Changing a nanobody against a bacterial SUI1 domain-containing protein

The starting design is a 126-residue nanobody that rests its three CDR loops against the helices of a bacterial SUI1 domain-containing protein, while CDR2 and the framework also meet a long loop near the target's N-terminus. All structures and outcomes here are computed, and none has been measured.

Target: MSDRPVYSTDPDWGKPGTPRQPEPVRLCFARGAKGSGVTRMERLVMHPTHKDRMLSALKKHLGCGGTLKDGSFEFQGDHRDKLEKYLLGQGYKVRRVGG

Starting design: QVQLVESGGGLVQPGGSLRLSCVASGFTFDLFSIQWMGWFRQAPGKEREGLSRISLFFNGRTSYSDSVKGRFTISRDNAKNTVYLQMNSLKPEDTAVYYCARFELDLDTDVYRLYWGQGTQVTVSS

Predicted starting complex, target first:
Amino acid sequence: MSDRPVYSTDPDWGKPGTPRQPEPVRLCFARGAKGSGVTRMERLVMHPTHKDRMLSALKKHLGCGGTLKDGSFEFQGDHRDKLEKYLLGQGYKVRRVGG
Amino acid sequence: QVQLVESGGGLVQPGGSLRLSCVASGFTFDLFSIQWMGWFRQAPGKEREGLSRISLFFNGRTSYSDSVKGRFTISRDNAKNTVYLQMNSLKPEDTAVYYCARFELDLDTDVYRLYWGQGTQVTVSS
């Protein structure tokens, strides 16, 4: 029992809203040969400069290569679990697709 | 250490306005961790009540309790490590000690940290 979310005596006061994110952030894993593969994170609505900083931070944390192309993130390996937890914690809705 | 210091409290007439500030120091910024700041209040003999919170993430998301929505506005200034609560249309029932709080969740360990300021008194009286 280490859960101590102690914000309010009103349990229904809301979470902060996600700024104009019309669709869930999509996570998918594209399996490559011999167990390799890439995790794609798509449809995240965010200013390009913030995406660059987020890419750098996530590459460091996940310990993997990654790139940002046409607004979508791609990471070497299967990181769907950690990325989903991260996105949900930042208030985004997430949909796993494929894989 | 870490420290949260509130200011801006005082005595104000009903219908008036106040702006509270909370300066955070000693905290490490981490884009991967979940980090929020917010405001709570506690009137004598009552439970501590959450009022508003703001994400320290890039999106700056905010939320409000129904009791203050439309009257109070939370904001932040990252350059000053400061979070504000603008309180308008104040009523005698808003009289309380107001506390700044900071919530951090480490996603790798699932360890929660909750930090409180010392509080600032707001009194709404004729």
């Amino acid at each position: 029992m280490s859960d101590r979310p102690v914000y309010s005596t009103d349990p229904d006061w809301g979470k902060p809203g996600t700024p104009r994110q019309p669709e869930p952030v999509r996570l998918c894993f594209a399996r490559g040969a011999k167990g390799s593969g890439v995790t794609r994170m798509e449809r995240l609505v965010m200013h390009p400069t913030h995406k660059d900083r987020m890419l750098s931070a996530l590459k460091k944390h996940l310990g993997c290569g990654g790139t940002l192309k046409d607004g979508s993130f791609e990471f070497q390996g299967d990181h769907r679990d950690k990325l989903e937890k991260y996105l949900l914690g930042q208030g985004y809705k997430v949909r796993r697709v494929g894989g | 250490q870490v420290q949260l210091v509130e200011s801006g409290g005082g005595l104000v007439q009903p219908g008036g306005s106040l702006r509270l500030s909370c300066v955070a120091s000693g905290f490490t910024f981490d884009l991967f961790s979940i980090q929020w700041m917010g405001w709570f209040r506690q009137a004598p003999g009552k439970e501590r009540e959450g009022l508003s919170r703001i994400s320290l993430f890039f999106n700056g998301r905010t939320s409000y309790s129904d009791s203050v929505k439309g009257r109070f506005t939370i904001s932040r200034d990252n350059a000053k490590n400061t979070v504000y609560l603008q309180m308008n249309s104040l009523k005698p029932e808003d009289t309380a000690v107001y506390y700044c709080a900071r919530f951090e969740l480490d996603l790798d360990t699932d360890v929660y940290r909750l930090y409180w300021g010392q509080g600032t008194q707001v009194t709404v009286s004729s």

Numbering runs sequentially along each chain and follows no antibody scheme. Binder F32 sits against target L58, H61 and Y86, and binder F57 against target M46, Y86, Q90 and Y92. Binder D108 and D110 form salt bridges with target K82 and K85, respectively. Each mutant is made from, and compared with, the best design so far, called the working design.

Can R61F+L105Y be regarded as beneficial for engaging the target?

Result: Yes, the predicted benefit is large, and both changes enter the working design. Binder R61 touches target T18 and G91 and hydrogen-bonds to the G91 backbone. F61 gives up that bond and lies against target R20, G91 and Y92, a surface that plausibly suits a flat ring. Binder Y105 grazes target K85, where leucine has no lasting contact. The pose also shifts, and this comparison cannot divide the credit.

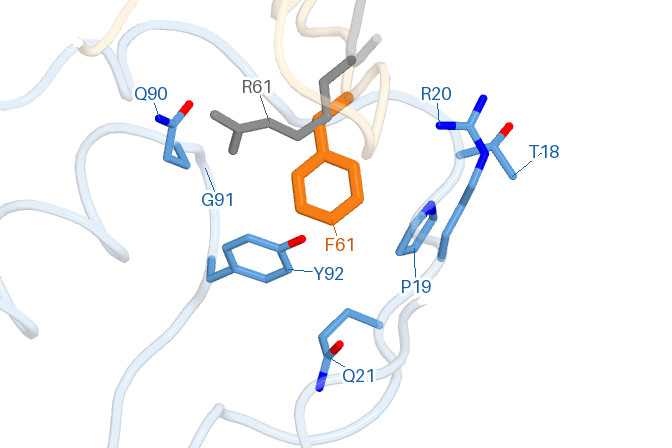
R61F beside target R20, G91 and Y92, with the old side chain gray, the new one orange and target residues blue. Only one of the repeated predictions is pictured each time, with dashes for its possible hydrogen bonds; a bond that most other predictions lack is treated as absent in the text.

Does G60Y+L107Y sacrifice binding strength?

Result: Yes, much predicted strength is lost, and neither change is kept. Binder G60 has no regular partner, while L107 rests on target K85 and Y86. The mutant cannot be placed reliably, so contacts cannot show whether either bulky tyrosine alone is responsible.

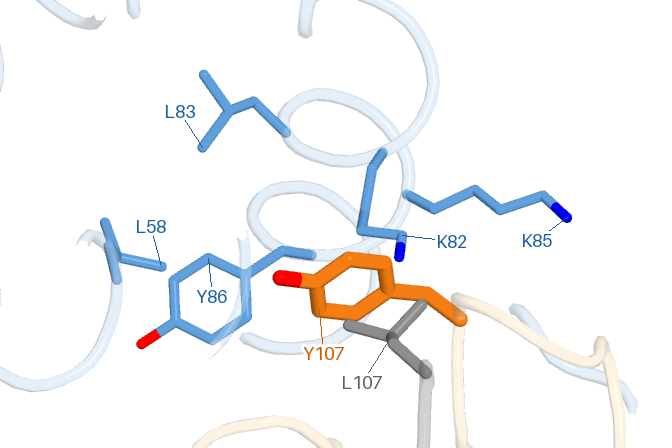
L107Y, laid onto the earlier design's pose, near target K82, K85 and Y86.

Does the F32W mutant gain or lose affinity?

Result: It gains predicted affinity and becomes the working design. Tryptophan keeps phenylalanine's contacts with target L58, H61, K82 and Y86 and also reaches L62. The larger ring probably fills this space between helices better. Binder I34 also picks up target Y86 and Q90.

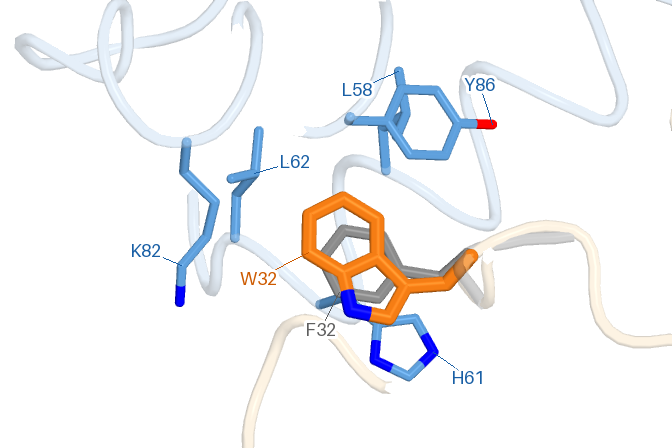
F32W among target L58, H61, L62, K82 and Y86.

Is binding increased, decreased or unchanged by W36G?

Result: Predicted binding is decreased, so W36 stays. This binder tryptophan hydrogen-bonds to the backbone of target G89 and lies against Q90 and G91. Glycine holds none of these contacts, which likely explains the loss.

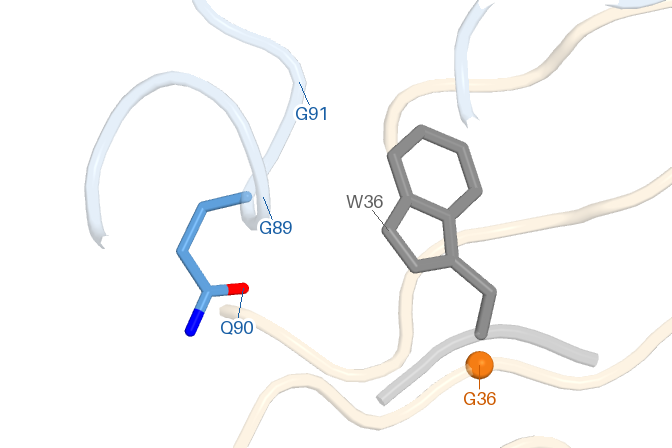
W36G beside target G89, Q90 and G91.

Is a colleague right to think that Y112E binds more poorly than the working design?

Result: No, predicted binding is comparable, and the change is not adopted. Binder Y112 has no persistent contact here, and glutamate only brushes target S8 and T9, suggesting a peripheral position.

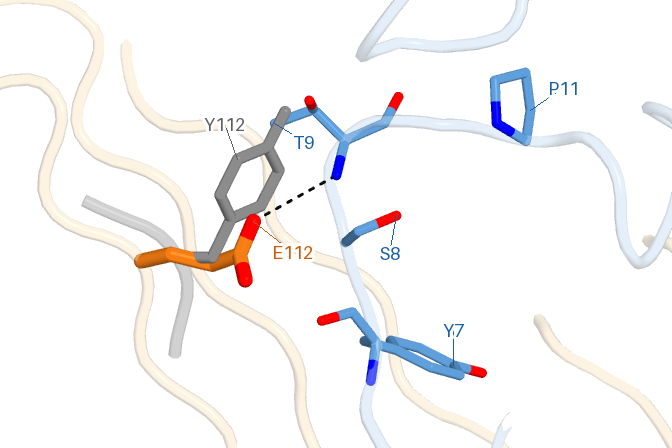
Y112E near target Y7, S8, T9 and P11.

Does F58S+L114S make this a weaker binder?

Result: Yes, it is predicted to be far weaker and is set aside. Binder F58 touches target M46, H50 and R53, whereas serine reaches only H50. Binder position 114 trades contact with target P5 for a hydrogen bond to D3. Removing the ring may be costly, but the two changes are not separated.

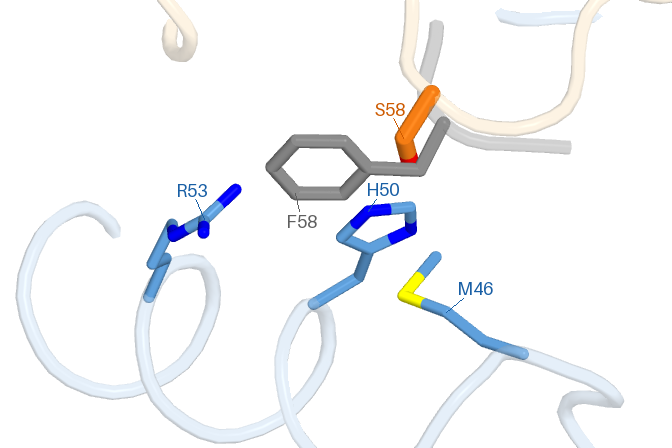
F58S beside target M46, H50 and R53.

Can T62G be regarded as beneficial?

Result: No, it is predicted to be highly detrimental, so T62 stays. The backbone hydrogen bond between binder T62 and target G17 disappears, the pose moves, and binder W36 loses target G89 and G91. Glycine could make the same backbone bond, so threonine may work by holding the loop in a suitable shape.

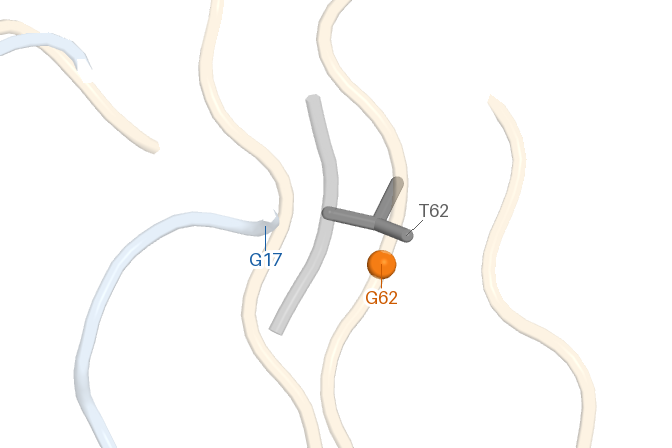
T62G beside target G17.

Does F58Y sacrifice binding strength?

Result: No, predicted strength improves, and Y58 joins the working design. Tyrosine keeps target H50 but loses M46 and R53, so its own contacts do not explain the gain. Binder T62 adds packing and hydrogen bonds with target T18, which may reflect a better-seated CDR2.

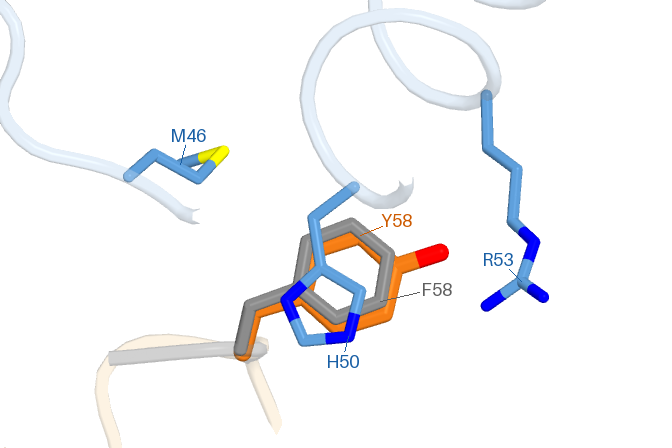
F58Y beside target M46, H50 and R53.

Does the L31F+F57K mutant gain or lose affinity?

Result: It loses a great deal of predicted affinity and is dropped. Binder F57 nestles among target M46, M54, Q90 and Y92, while lysine only skims Q90. A charge probably suits this largely nonpolar patch poorly. However, binder position 31 also loses target A57, so either change could contribute.

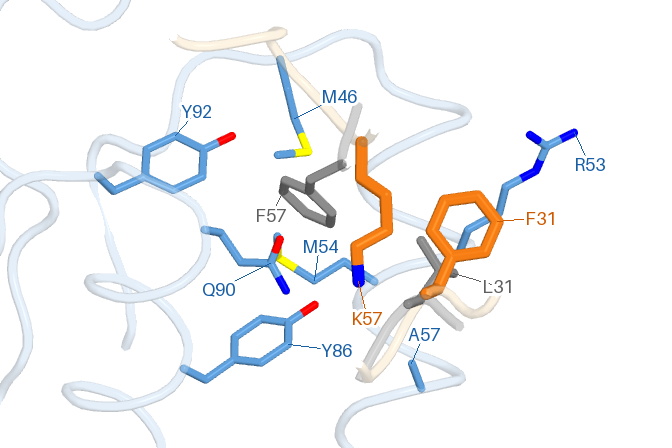
L31F+F57K among target M46, M54, A57, Y86, Q90 and Y92.

Is binding increased, decreased or unchanged by I34F?

Result: Computed binding is sharply decreased, so I34 stays. Isoleucine touches target Y86, G89 and Q90, but phenylalanine retains only G89. Hydrogen bonds from binder N59 to target Y92 and from binder T62 to target T18 also vanish. The ring may be the wrong shape to sit against this helix.

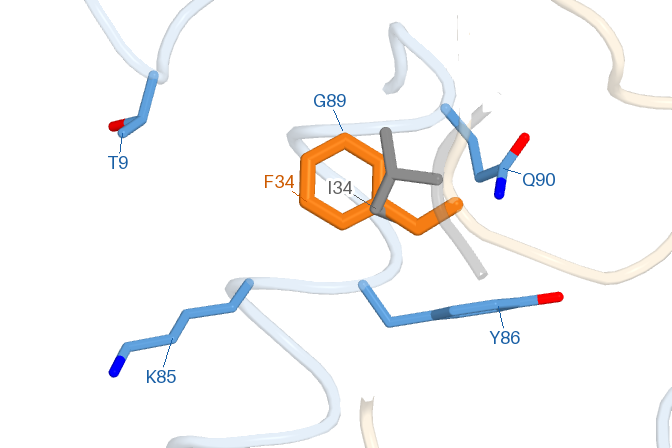
I34F near target Y86, G89 and Q90.

A colleague expects Y58F+F61G to bind more poorly than the working design. Do you agree?

Result: The prediction sides with your colleague by a wide margin, and neither change is kept. Binder F58 regains target M46 and R53, but G61 loses target R20, G91 and Y92 and scarcely reaches G17. The pose shifts too. Both changes probably cost something, since one undoes a gain and the other removes a well-packed ring.

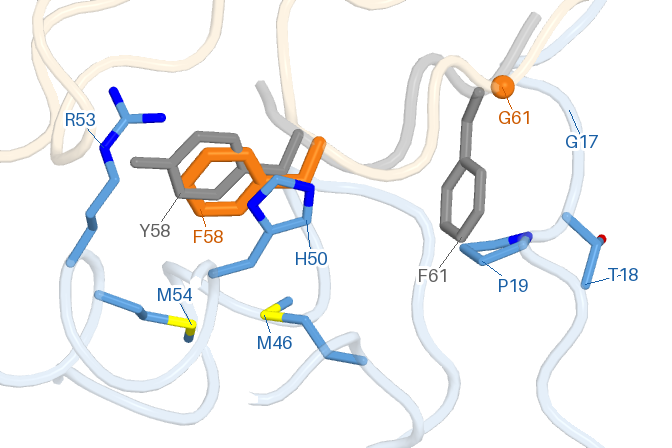
Y58F+F61G near target G17, T18, M46, H50 and R53.

Does W32F+F61A make this a weaker binder?

Result: Yes, modelled binding is far weaker, and the working design stands. Binder F32 touches the same target residues that W32 now does, while A61 exchanges target R20, G91 and Y92 for a glancing contact with Q90. Alanine seems too small for that surface, although the smaller ring at 32 may share the blame.

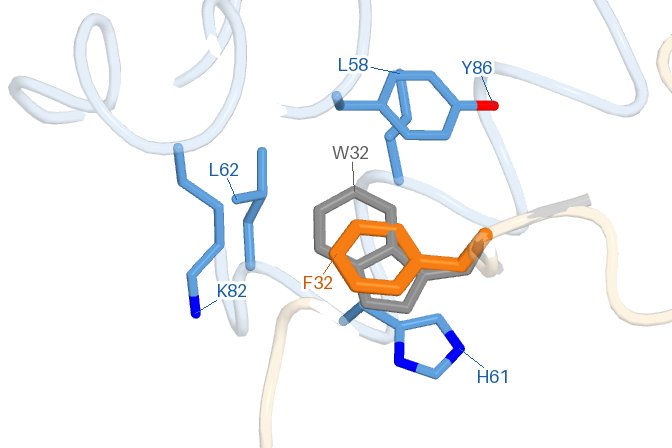
W32F, from W32F+F61A, among target L58, H61, K82 and Y86.

Can F61R be regarded as beneficial?

Result: No, the predicted harm is large, so F61 stays. Arginine restores the hydrogen bond to the target G91 backbone but loses the packing against R20 and Y92. This single change isolates binder position 61 and suggests that an aromatic face is worth more here than that bond. A positive charge near target R20 may also be unfavorable.

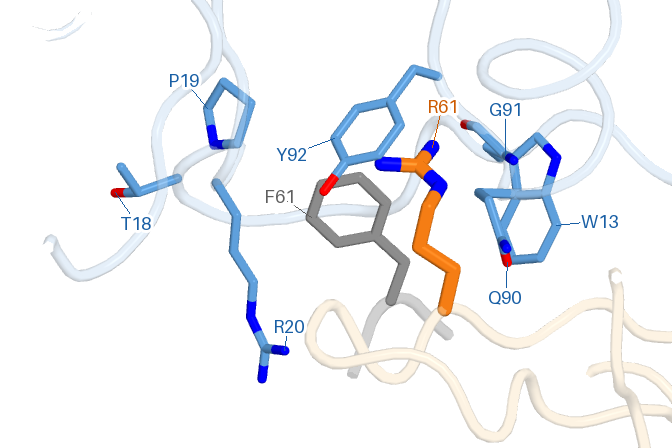
F61R beside target R20, G91 and Y92.

Does D108I sacrifice binding strength?

Result: Yes, computed strength falls steeply, so D108 stays. Aspartate hydrogen-bonds to target H61 and pairs with the charge of K82, whereas isoleucine merely leans on H61. Binder W32 also loses target L58, K82 and Y86, so the polar links may help keep that ring seated.

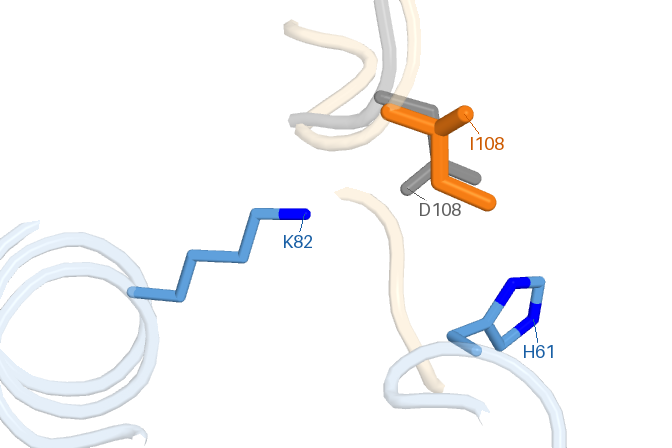
D108I beside target H61 and K82.

Does the W36G+N59S mutant gain or lose affinity?

Result: It loses much predicted affinity and is discarded. Binder position 36 again lets go of target G89 and G91. Binder N59 hydrogen-bonds to target Y92 and the Q90 backbone, both of which the shorter serine hardly reaches, and the pose moves. W36G alone costs less in an earlier design, hinting that N59S adds to the damage.

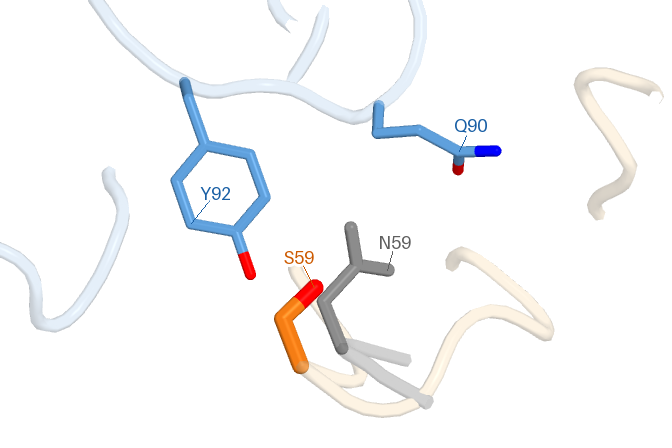
N59S beside target Q90 and Y92.

Is binding increased, decreased or unchanged by W32F+Y112E?

Result: Predicted binding is greatly decreased, and neither change is kept. Binder position 32 retains its partners, but position 112 loses target M1, binder I34 loses target Y86, and binder T62 loses hydrogen bonds to target T18. The earlier single changes point toward W32F, though this pair does not isolate it and its own contacts leave the drop unexplained.

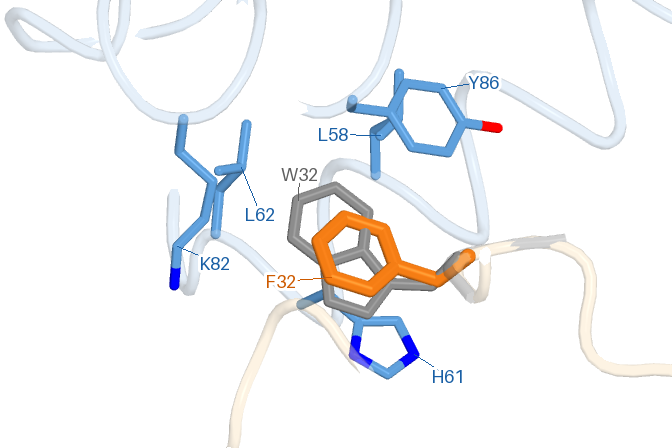
W32F, from W32F+Y112E, among target L58, H61, K82 and Y86.

The best design overall carries F32W+F58Y+R61F+L105Y. Its interface is modelled with confidence, and it is predicted to bind far better than the start.

Final design: QVQLVESGGGLVQPGGSLRLSCVASGFTFDLWSIQWMGWFRQAPGKEREGLSRISLFYNGFTSYSDSVKGRFTISRDNAKNTVYLQMNSLKPEDTAVYYCARFEYDLDTDVYRLYWGQGTQVTVSS

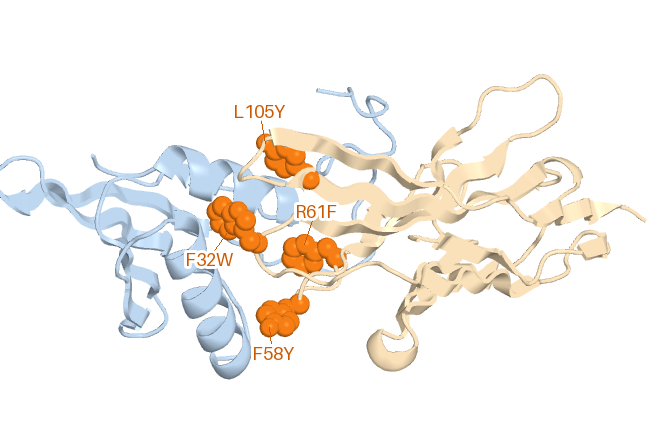
The final complex, with the target pale blue, the binder pale orange and side chains that differ from the start as orange spheres.

The predictions favor a binder that presents aromatic rings to the target's helices and the adjoining loop. Single changes support tryptophan at binder 32 against target L58, H61 and Y86, tryptophan at binder 36 beside target G89 and G91, tyrosine at binder 58 against target H50, and phenylalanine at binder 61 against target R20, G91 and Y92. They also favor a compact isoleucine at binder 34, threonine at binder 62 along the target's N-terminal loop, and aspartate at binder 108 facing target H61 and K82. Support for binder F57 and N59 comes only from paired changes, and the contribution of Y105 is unresolved.

The predictions disfavor glycine at binder 36 or 62, losing the ring at 61, and replacing the charge at 108 with a hydrophobic side chain. Nor do they reward rings everywhere: phenylalanine at 34 and the pair of tyrosines at 60 and 107 both fare badly, so added bulk appears useful only where it matches the target's shape.